The target, an antitoxin Xre/MbcA/ParS toxin-binding domain-containing protein from Pseudomonas (possibly a single domain of it): MEPTRIKAWCEQSIFSTHALIHVISISTLHRRLARGQRLTLGESDRLFRLAHVTAMAEAVFGSKQKARCWLCKPKLRFAGTPPIALLSTYLGTRLIEELLIEYADRLAF

The starting binder, a 124-residue nanobody: QVQLVESGGGLVQAGGSLRLSCAASRRILRFFDFAWFRQAPGKEREFVAKINANDGSTTYGDSVKGRFTISRDKGKNTVYLQMDSLKPEDTAVYYCAAGFNYYGPLTEGNANYWGQGTQVTVSS

This is the structural model for those sequences.
């Protein structure tokens, strides 16, 4: 991800710095910007996973604000872990995607 | 786990019409853009039509614009391609595809799911 897109993403993010620690640390993000560096493949992949899952949650819950709240709120089904923290791994991301598809399957039209 | 199944292909005379269907096994129409691609023997796969997940807006390839219509029915979890004024050059295997549009428009290279395809043959 190019440095100018990194800056734009930061300005448009609906997530707090604390919520993002599982996807990319803010110190790393600022260092990439200060040095004009691209994101690594791993950093880019985690941000793309967040964007994808956020869009899915928005489609299920009806707004970006509701999607953010859902992604950041601890869930008993995840032993008190918020869904956004599971996005640090591929398997965690697959669990969140399947849960959102389950919710969509239950929606009456 | 997600499967896309195309149907409605077959043999039709030039000037005729067909309607293709793409049924998804899970309720995913609100998450992904859906598109139709086609591949004639010996040719590269070609974009035909796309419908946007968010607002339902549509886009068409130049060779089919004005003749083909993509639509969807979220209740039936199905995407359609209405093909009118068919020509022999429309003969191809038609593929349904679904993809997340974060990386830009849905293309052959970025689709998440593909159907197995349905044959359309247009005789002169």
């Amino acid at each position: 991800m190019e440095p100018t897109r990194i800056k734009a993403w930061c300005e448009q993010s609906i997530f707090s710095t604390h919520a993002l620690i599982h996807v990319i640390s803010i110190s790393t993000l600022h260092r990439r910007l200060a040095r004009g560096q691209r994101l690594t493949l791993g950093e880019s992949d985690r941000l793309f996973r967040l964007a994808h899952v956020t869009a899915m949650a928005e489609a299920v819950f009806g707004s970006k604000q509701k999607a953010r709240c859902w992604l950041c709120k601890p869930k008993l089904r995840f032993a008190g872990t918020p869904p956004i923290a599971l996005l640090s791994t591929y398997l965690g991301t697959r669990l969140i995607e399947e849960l959102l598809i389950e919710y969509a399957d239950r929606l009456a039209f | 786990q997600v499967q896309l199944v195309e149907s409605g292909g077959g043999l039709v005379q030039a000037g005729g019409s067909l309607r293709l269907s793409c049924a998804a096994s899970r309720r995913i129409l609100r998450f992904f853009d859906f598109a139709w691609f086609r591949q004639a023997p010996g040719k590269e796969r070609e974009f035909v039509a796309k419908i946007n997940a968010n607002d339902g807006s549509t886009t068409y390839g130049d060779s089919v614009k004005g003749r083909f219509t993509i639509s969807r029915d979220k209740g039936k979890n199905t995407v359609y391609l209405q093909m009118d004024s068919l020509k022999p050059e429309d003969t191809a295997v038609y593929y349904c595809a679904a993809g997340f549009n974060y990386y830009g428009p849905l293309t052959e290279g970025n689709a998440n799911y593909w159907g197995q395809g349905t044959q359309v043959t247009v005789s002169s």

The site was helical, with a hydrophobic patch (target Met56, Ala59, Val60, Ile101 and Ala104), acidic residues (target Glu97, Glu98 and Asp105), and a flank around target Phe48 and His52. The binder initially met the patch and part of the acidic group with its CDR1 loop, and the flank mostly with CDR3. Positions are numbered sequentially along each chain, without an antibody scheme. Every structure and binding effect described here was computed, not measured.

## Arg27Tyr

If tested, Arg27Tyr was expected to come out behind the starting design, which served as the first working design. Arg27 had rested against target Ala104 and Asp105, with a backbone hydrogen bond to the latter. The variant could not be placed reliably, perhaps because a rigid ring suited this spot poorly.

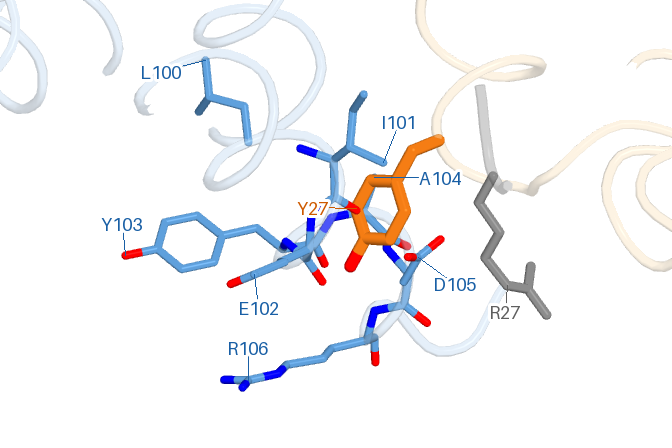
Arg27Tyr overlaid on the earlier pose near target Ala104 and Asp105, with the old side chain gray, the new one orange and target residues blue. Throughout, dashed lines are the polar contacts of just the one model drawn; the description keeps to bonds found in a majority of the models.

## Arg26Leu

The Arg26Leu variant seemed, by prediction, to bind less strongly than the working design. Arg26 had formed salt bridges with target Glu98 and Asp105 while lying against Ile101. Leucine cannot pair with acids, which may explain why no dependable pose emerged.

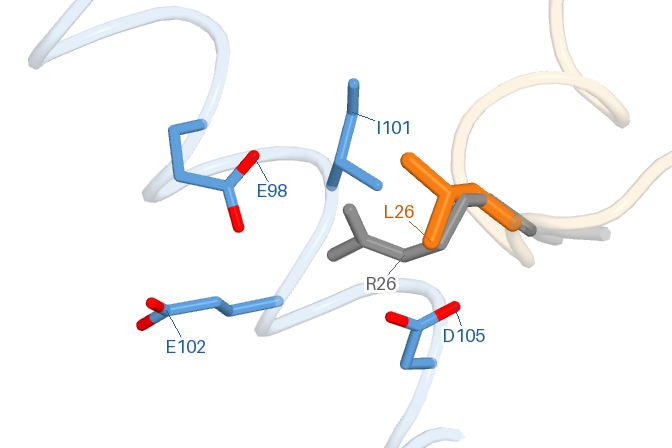
Arg26Leu overlaid on the earlier pose near target Glu98, Ile101 and Asp105.

## Arg30Met

Next came Arg30Met, and the result was a tighter predicted binder. Arg30 had touched only target Ala59, whereas methionine also reached Ala104, Leu107 and Phe109. Binder Arg27 and Phe31 picked up target Phe109 and Leu100, respectively. A flexible, uncharged chain probably suited this greasy surface better, and the variant became the working design.

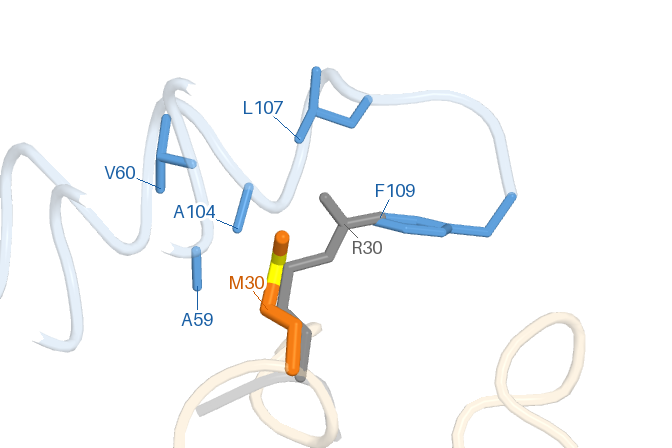
Arg30Met with target Ala59, Ala104, Leu107 and Phe109.

## Asn112Thr

Per the model, Asn112Thr moved binding neither up nor down. Neither side chain at this CDR3 position kept steady contact with the target, so Asn112 stayed.

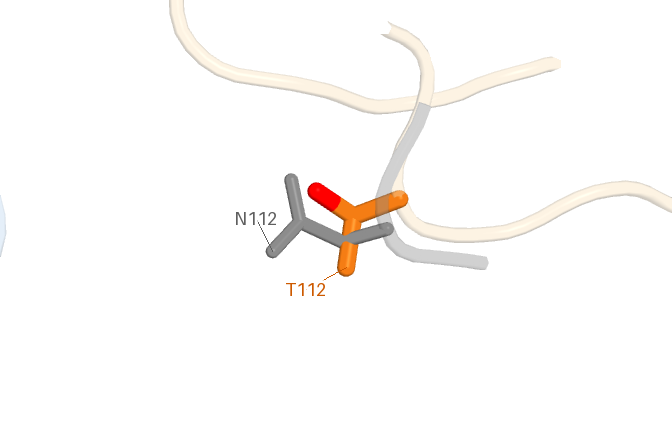
Asn112Thr, with no target residue close enough to draw.

## Phe31Tyr and Phe32Val

Carrying Phe31Tyr and Phe32Val, the binder was predicted to be far weaker than the working design. Phe31 had covered the target's hydrophobic patch, and Phe32 had leaned on target His52. No trustworthy pose remained. Burying a hydroxyl or shrinking the neighboring side chain could each have been costly.

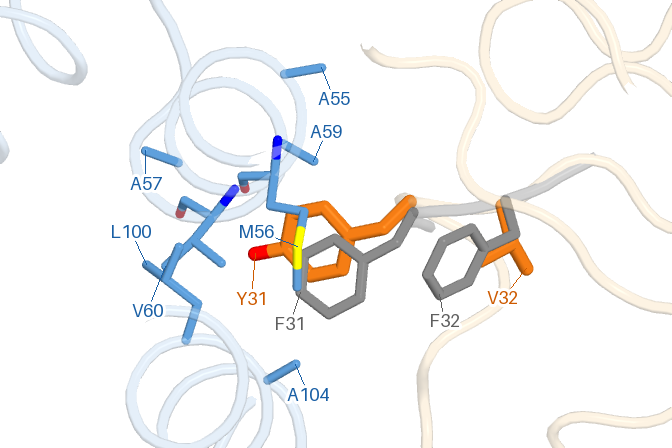
Phe31Tyr and Phe32Val overlaid on the earlier pose near target Met56, Ala59 and Val60.

## Arg26Tyr and Arg27Lys

Arg26Tyr with Arg27Lys was expected to finish far behind the working design. The arginines had gripped the target around Asp105, and the model could not settle on a complex without them. Lysine kept a charge at 27, but position 26 again lost the one behind its salt bridges, a plausible cause.

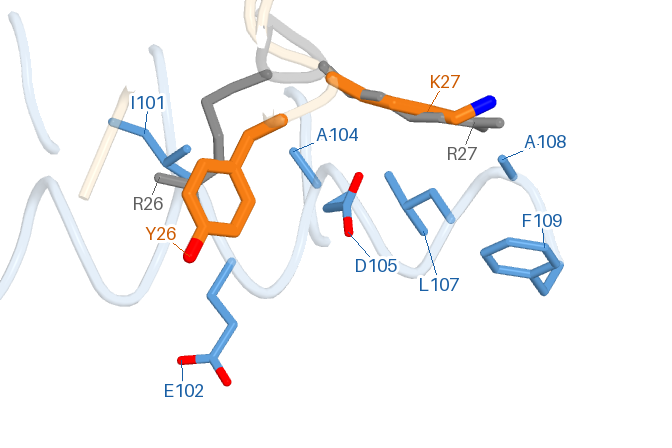
Arg26Tyr and Arg27Lys near target Ile101, Ala104 and Asp105.

## Arg27Asn and Phe31Leu

The variant with Arg27Asn and Phe31Leu appeared in the model to bind more strongly. Asn27 kept the backbone hydrogen bond to target Asp105, added a hydrogen bond to the backbone of Ala104, and touched Ala108 in place of Phe109. Leu31 covered less of the patch, retaining target Met56 and Ile101, but its backbone bonded to His52. Binder Phe32 now reached target Met56 and Ile101 too. The loop seemed to have reseated, though neither mutation could be credited alone. Both entered the working design.

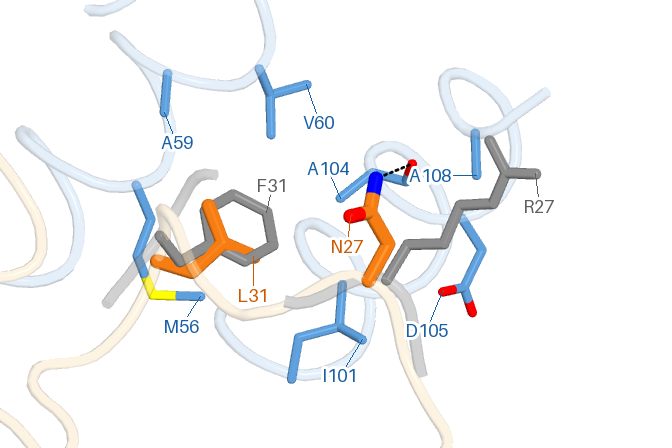
Arg27Asn and Phe31Leu with target Met56, Ile101, Ala104 and Asp105.

## Phe100His and Asn112Trp

Phe100His and Asn112Trp together yielded a much looser predicted binder, with no reliable pose. Phe100 had lain against target His52, while Asn112 only grazed target Arg94 and Glu97. Tryptophan may have crowded those charged residues, or histidine may have packed less well.

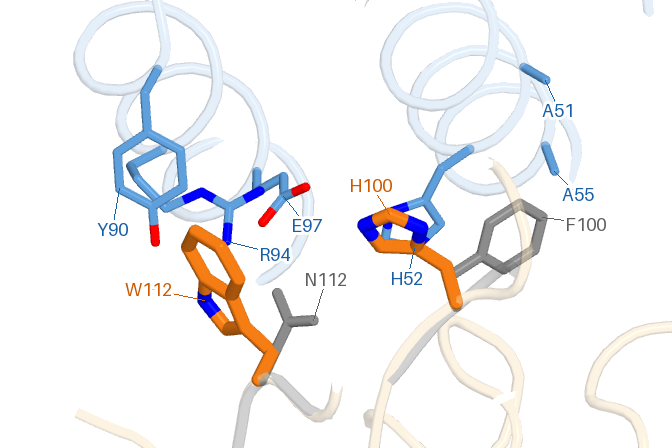
Phe100His and Asn112Trp overlaid on the earlier pose near target His52, Arg94 and Glu97.

## Asn27Gly

Modelled binding fell sharply with Asn27Gly, and the pose became uncertain. Glycine removed the side chain that had hydrogen-bonded to the backbone of target Ala104 and nestled against Ala108. It may also have left the loop too flexible.

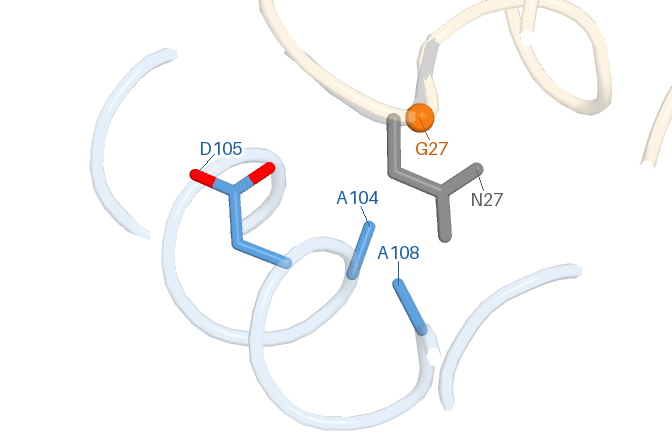
Asn27Gly overlaid on the earlier pose near target Ala104, Asp105 and Ala108.

## Leu31Arg and Phe100Tyr

With Leu31Arg and Phe100Tyr, the binder was computed to be far weaker and lacked a convincing pose. Leu31 had sat on target Met56 and Ile101, where a charge would be hard to bury. That was a likely problem, but the new hydroxyl at 100, near target His52, could have contributed.

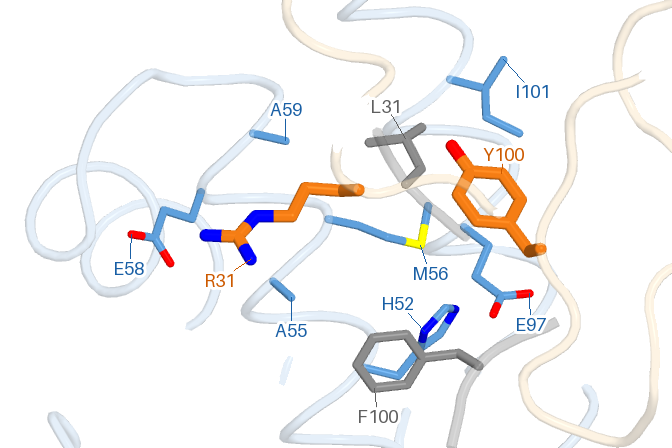
Leu31Arg and Phe100Tyr near target His52, Met56 and Ile101.

## Phe32Gln and Phe100Trp

If tested, Phe32Gln with Phe100Trp was expected to trail the working design badly. Both phenylalanines had touched target His52, and Phe32 had also covered Met56 and Ile101. No dependable complex formed, possibly through lost hydrophobic packing at 32 or excess bulk at 100.

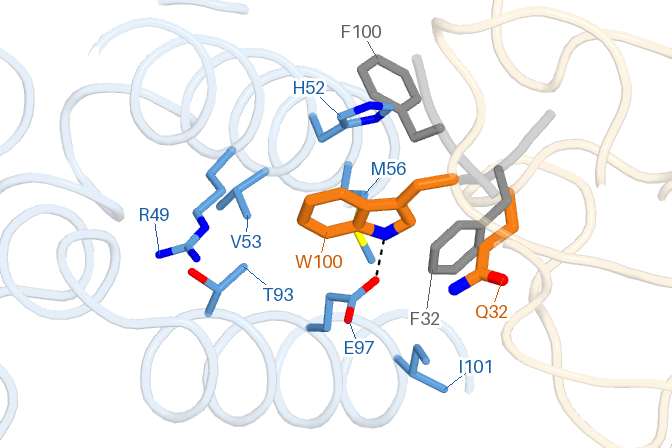
Phe32Gln and Phe100Trp near target His52, Met56 and Ile101.

## Phe32Arg and Phe100Met

The Phe32Arg and Phe100Met variant seemed to bind far less strongly in the prediction. It gave up both rings beside target His52 and could not be positioned with confidence. Arginine probably suited target Met56 and Ile101 poorly, although methionine's share was unknown.

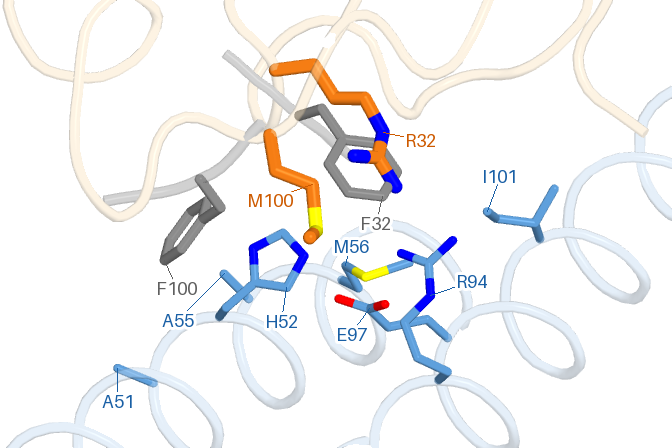
Phe32Arg and Phe100Met near target His52, Met56 and Glu97.

## Phe100Leu

Phe100Leu alone gave a looser predicted binder than the working design. Leucine kept target His52 and added Ala55, and binder Met30 and Tyr102 gained contacts with target Leu107 and Ala55, respectively. However, binder Phe32 lost target Ile101, and binder Tyr103 lost target Met1 and its backbone hydrogen bond to Arg5. Those losses may have outweighed the gains.

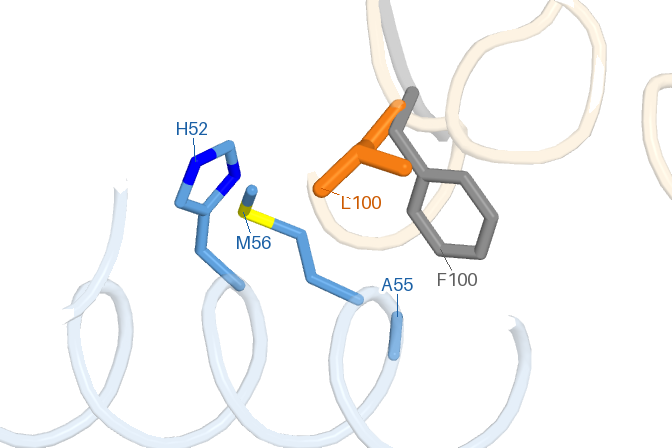
Phe100Leu with target His52, Ala55 and Met56, the old binder overlaid on the new pose.

## Leu31Ile and Gly104Ser

In the model, Leu31Ile with Gly104Ser moved binding downward. Ile31 kept target Met56, traded Ile101 for Val60, and lost the backbone bond to His52. Binder position 104 made no steady contact either way. Binder Phe100 and Tyr102 gained some packing, but Phe32 left target His52 and binder Tyr103 released target Met1 and Arg5. Isoleucine's branching near the backbone may have shifted CDR1, or serine may have altered CDR3.

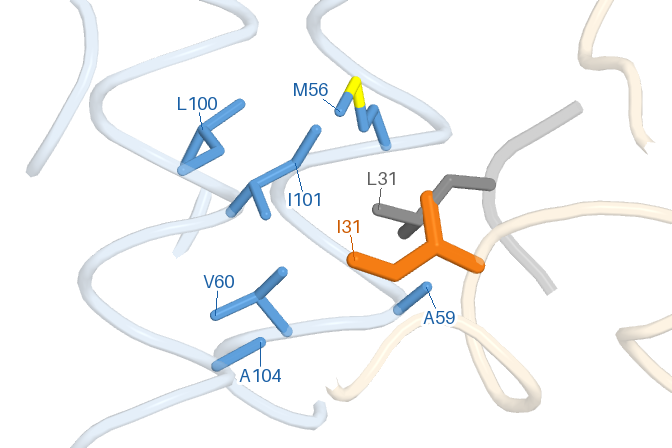
Leu31Ile with target Met56, Val60 and Ile101.

## Asn27Gln and Tyr103Phe

Carrying Asn27Gln and Tyr103Phe, the binder was predicted to be about as strong as the working design. Gln27 stayed against target Ala104, Asp105 and Ala108 but lost the hydrogen bond to the Ala104 backbone. Phe103 exchanged target Met1 for Trp9, Leu47 and Ala51, while binder Phe32 lost target Ile101. Gains and losses may have canceled, and neither mutation was kept.

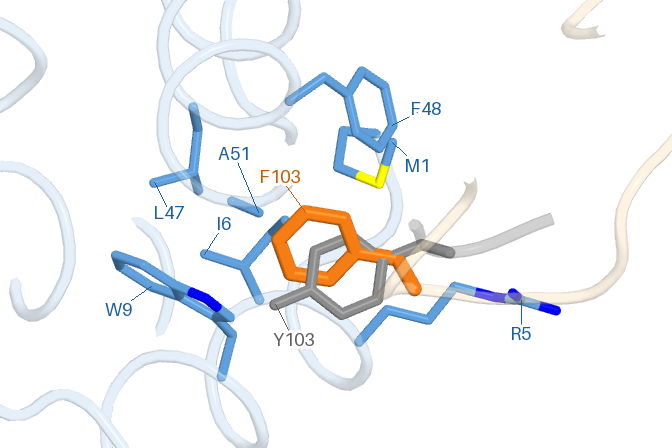
Tyr103Phe with target Arg5, Trp9, Leu47 and Phe48.

## Phe32Tyr and Phe100Gln

Phe32Tyr with Phe100Gln was expected to come out ahead of the working design. Tyr32 preserved the ring's packing on target His52, Met56 and Ile101 and added a hydrogen bond to Glu97. Gln100 still touched target His52. Binder Asn112 and Tyr113 formed hydrogen bonds to target Glu97 and Arg94, respectively, though binder Tyr103 lost target Met1. The new polar network plausibly explained the gain, which belonged to the pair, and both were carried forward.

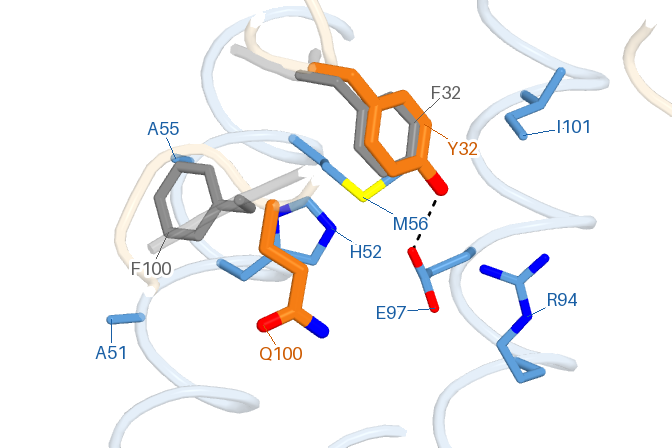
Phe32Tyr and Phe100Gln with target His52, Met56, Glu97 and Ile101.

## Asn27Phe and Asn112Arg

The variant with Asn27Phe and Asn112Arg appeared to bind much less strongly, and its computed pose was unreliable. It replaced asparagines that had hydrogen-bonded to target Ala104 and Glu97. A ring at 27 had fared poorly before, but arginine near target Arg94 might also have been unwelcome.

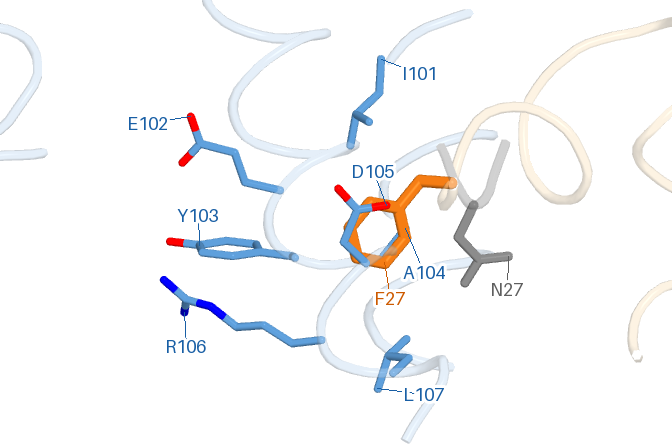
Asn27Phe overlaid on the earlier pose near target Ala104 and Asp105.

## Tyr102His and Tyr113Ile

Tyr102His and Tyr113Ile produced about as tight a predicted binder as the working design. Position 102 let go of target Ala55, and the hydrogen bonds from binder 113 to target Arg94 and binder Asn112 to target Glu97 disappeared. The contacts did not explain the tie, but it suggested these links mattered less than Tyr32's. The working design was unchanged.

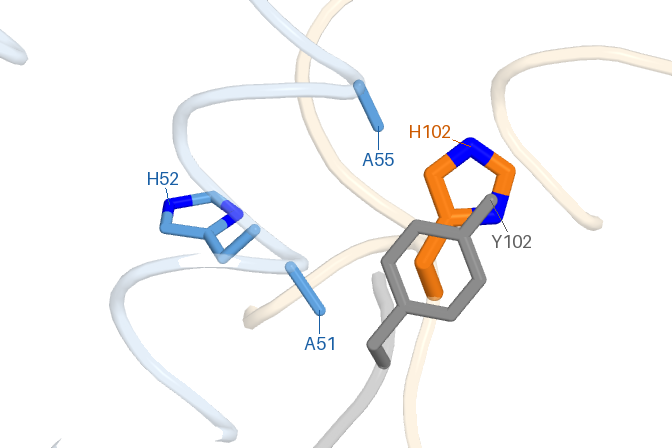
Tyr102His near target Ala51, His52 and Ala55.

## Ile28Val and Tyr32His

Predicted binding dropped steeply with Ile28Val and Tyr32His, leaving no credible pose. Both original residues had pressed on target Ile101, and Tyr32 had also reached Glu97. The smaller replacements may have fallen short of those partners.

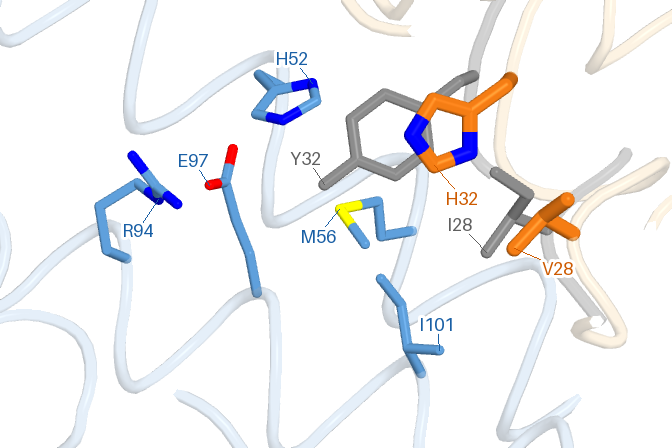
Ile28Val and Tyr32His near target His52, Glu97 and Ile101.

## What the predictions favored

The best design carried Arg27Asn, Arg30Met, Phe31Leu, Phe32Tyr and Phe100Gln. It was predicted to bind far better than the start, with moderate confidence in its interface.

Its sequence: QVQLVESGGGLVQAGGSLRLSCAASRNILMLYDFAWFRQAPGKEREFVAKINANDGSTTYGDSVKGRFTISRDKGKNTVYLQMDSLKPEDTAVYYCAAGQNYYGPLTEGNANYWGQGTQVTVSS

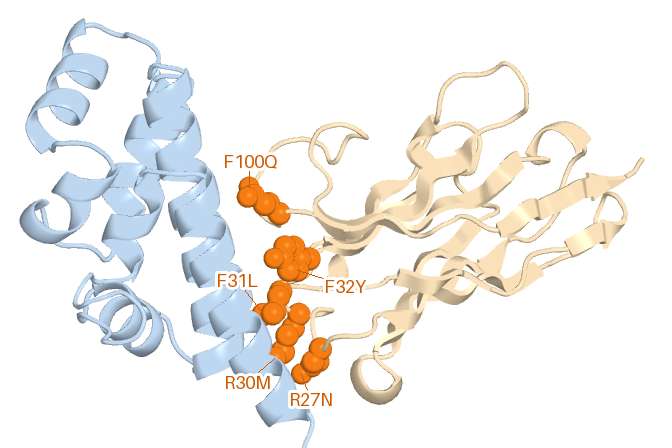
The final complex, with the target pale blue, the binder pale orange and side chains that differ from the start as orange spheres.

The predictions favored an interface carried mainly by CDR1. Binder position 26 suited arginine, paired with target Glu98 and Asp105, and 27 suited a polar side chain such as asparagine, able to bond to the backbone of target Ala104. Hydrophobic Ile28, Met30 and Leu31 covered the target's patch, although Met30 finally touched only Ala59. Position 32 suited a large ring, with tyrosine both packing on target Met56 and Ile101 and reaching Glu97.

In CDR3, glutamine at 100 was favored alongside Tyr32, and it joined binder Asn101, a hydrogen-bond partner, at target His52. Binder positions 102, 103 and 113 appeared more tolerant. The predictions argued against removing the charge at 26, placing glycine or a ring at 27, and using leucine at 100. Less certainly, because these came in pairs, they disfavored polar or charged side chains at 31, smaller or charged ones at 32, and bulky ones at 112.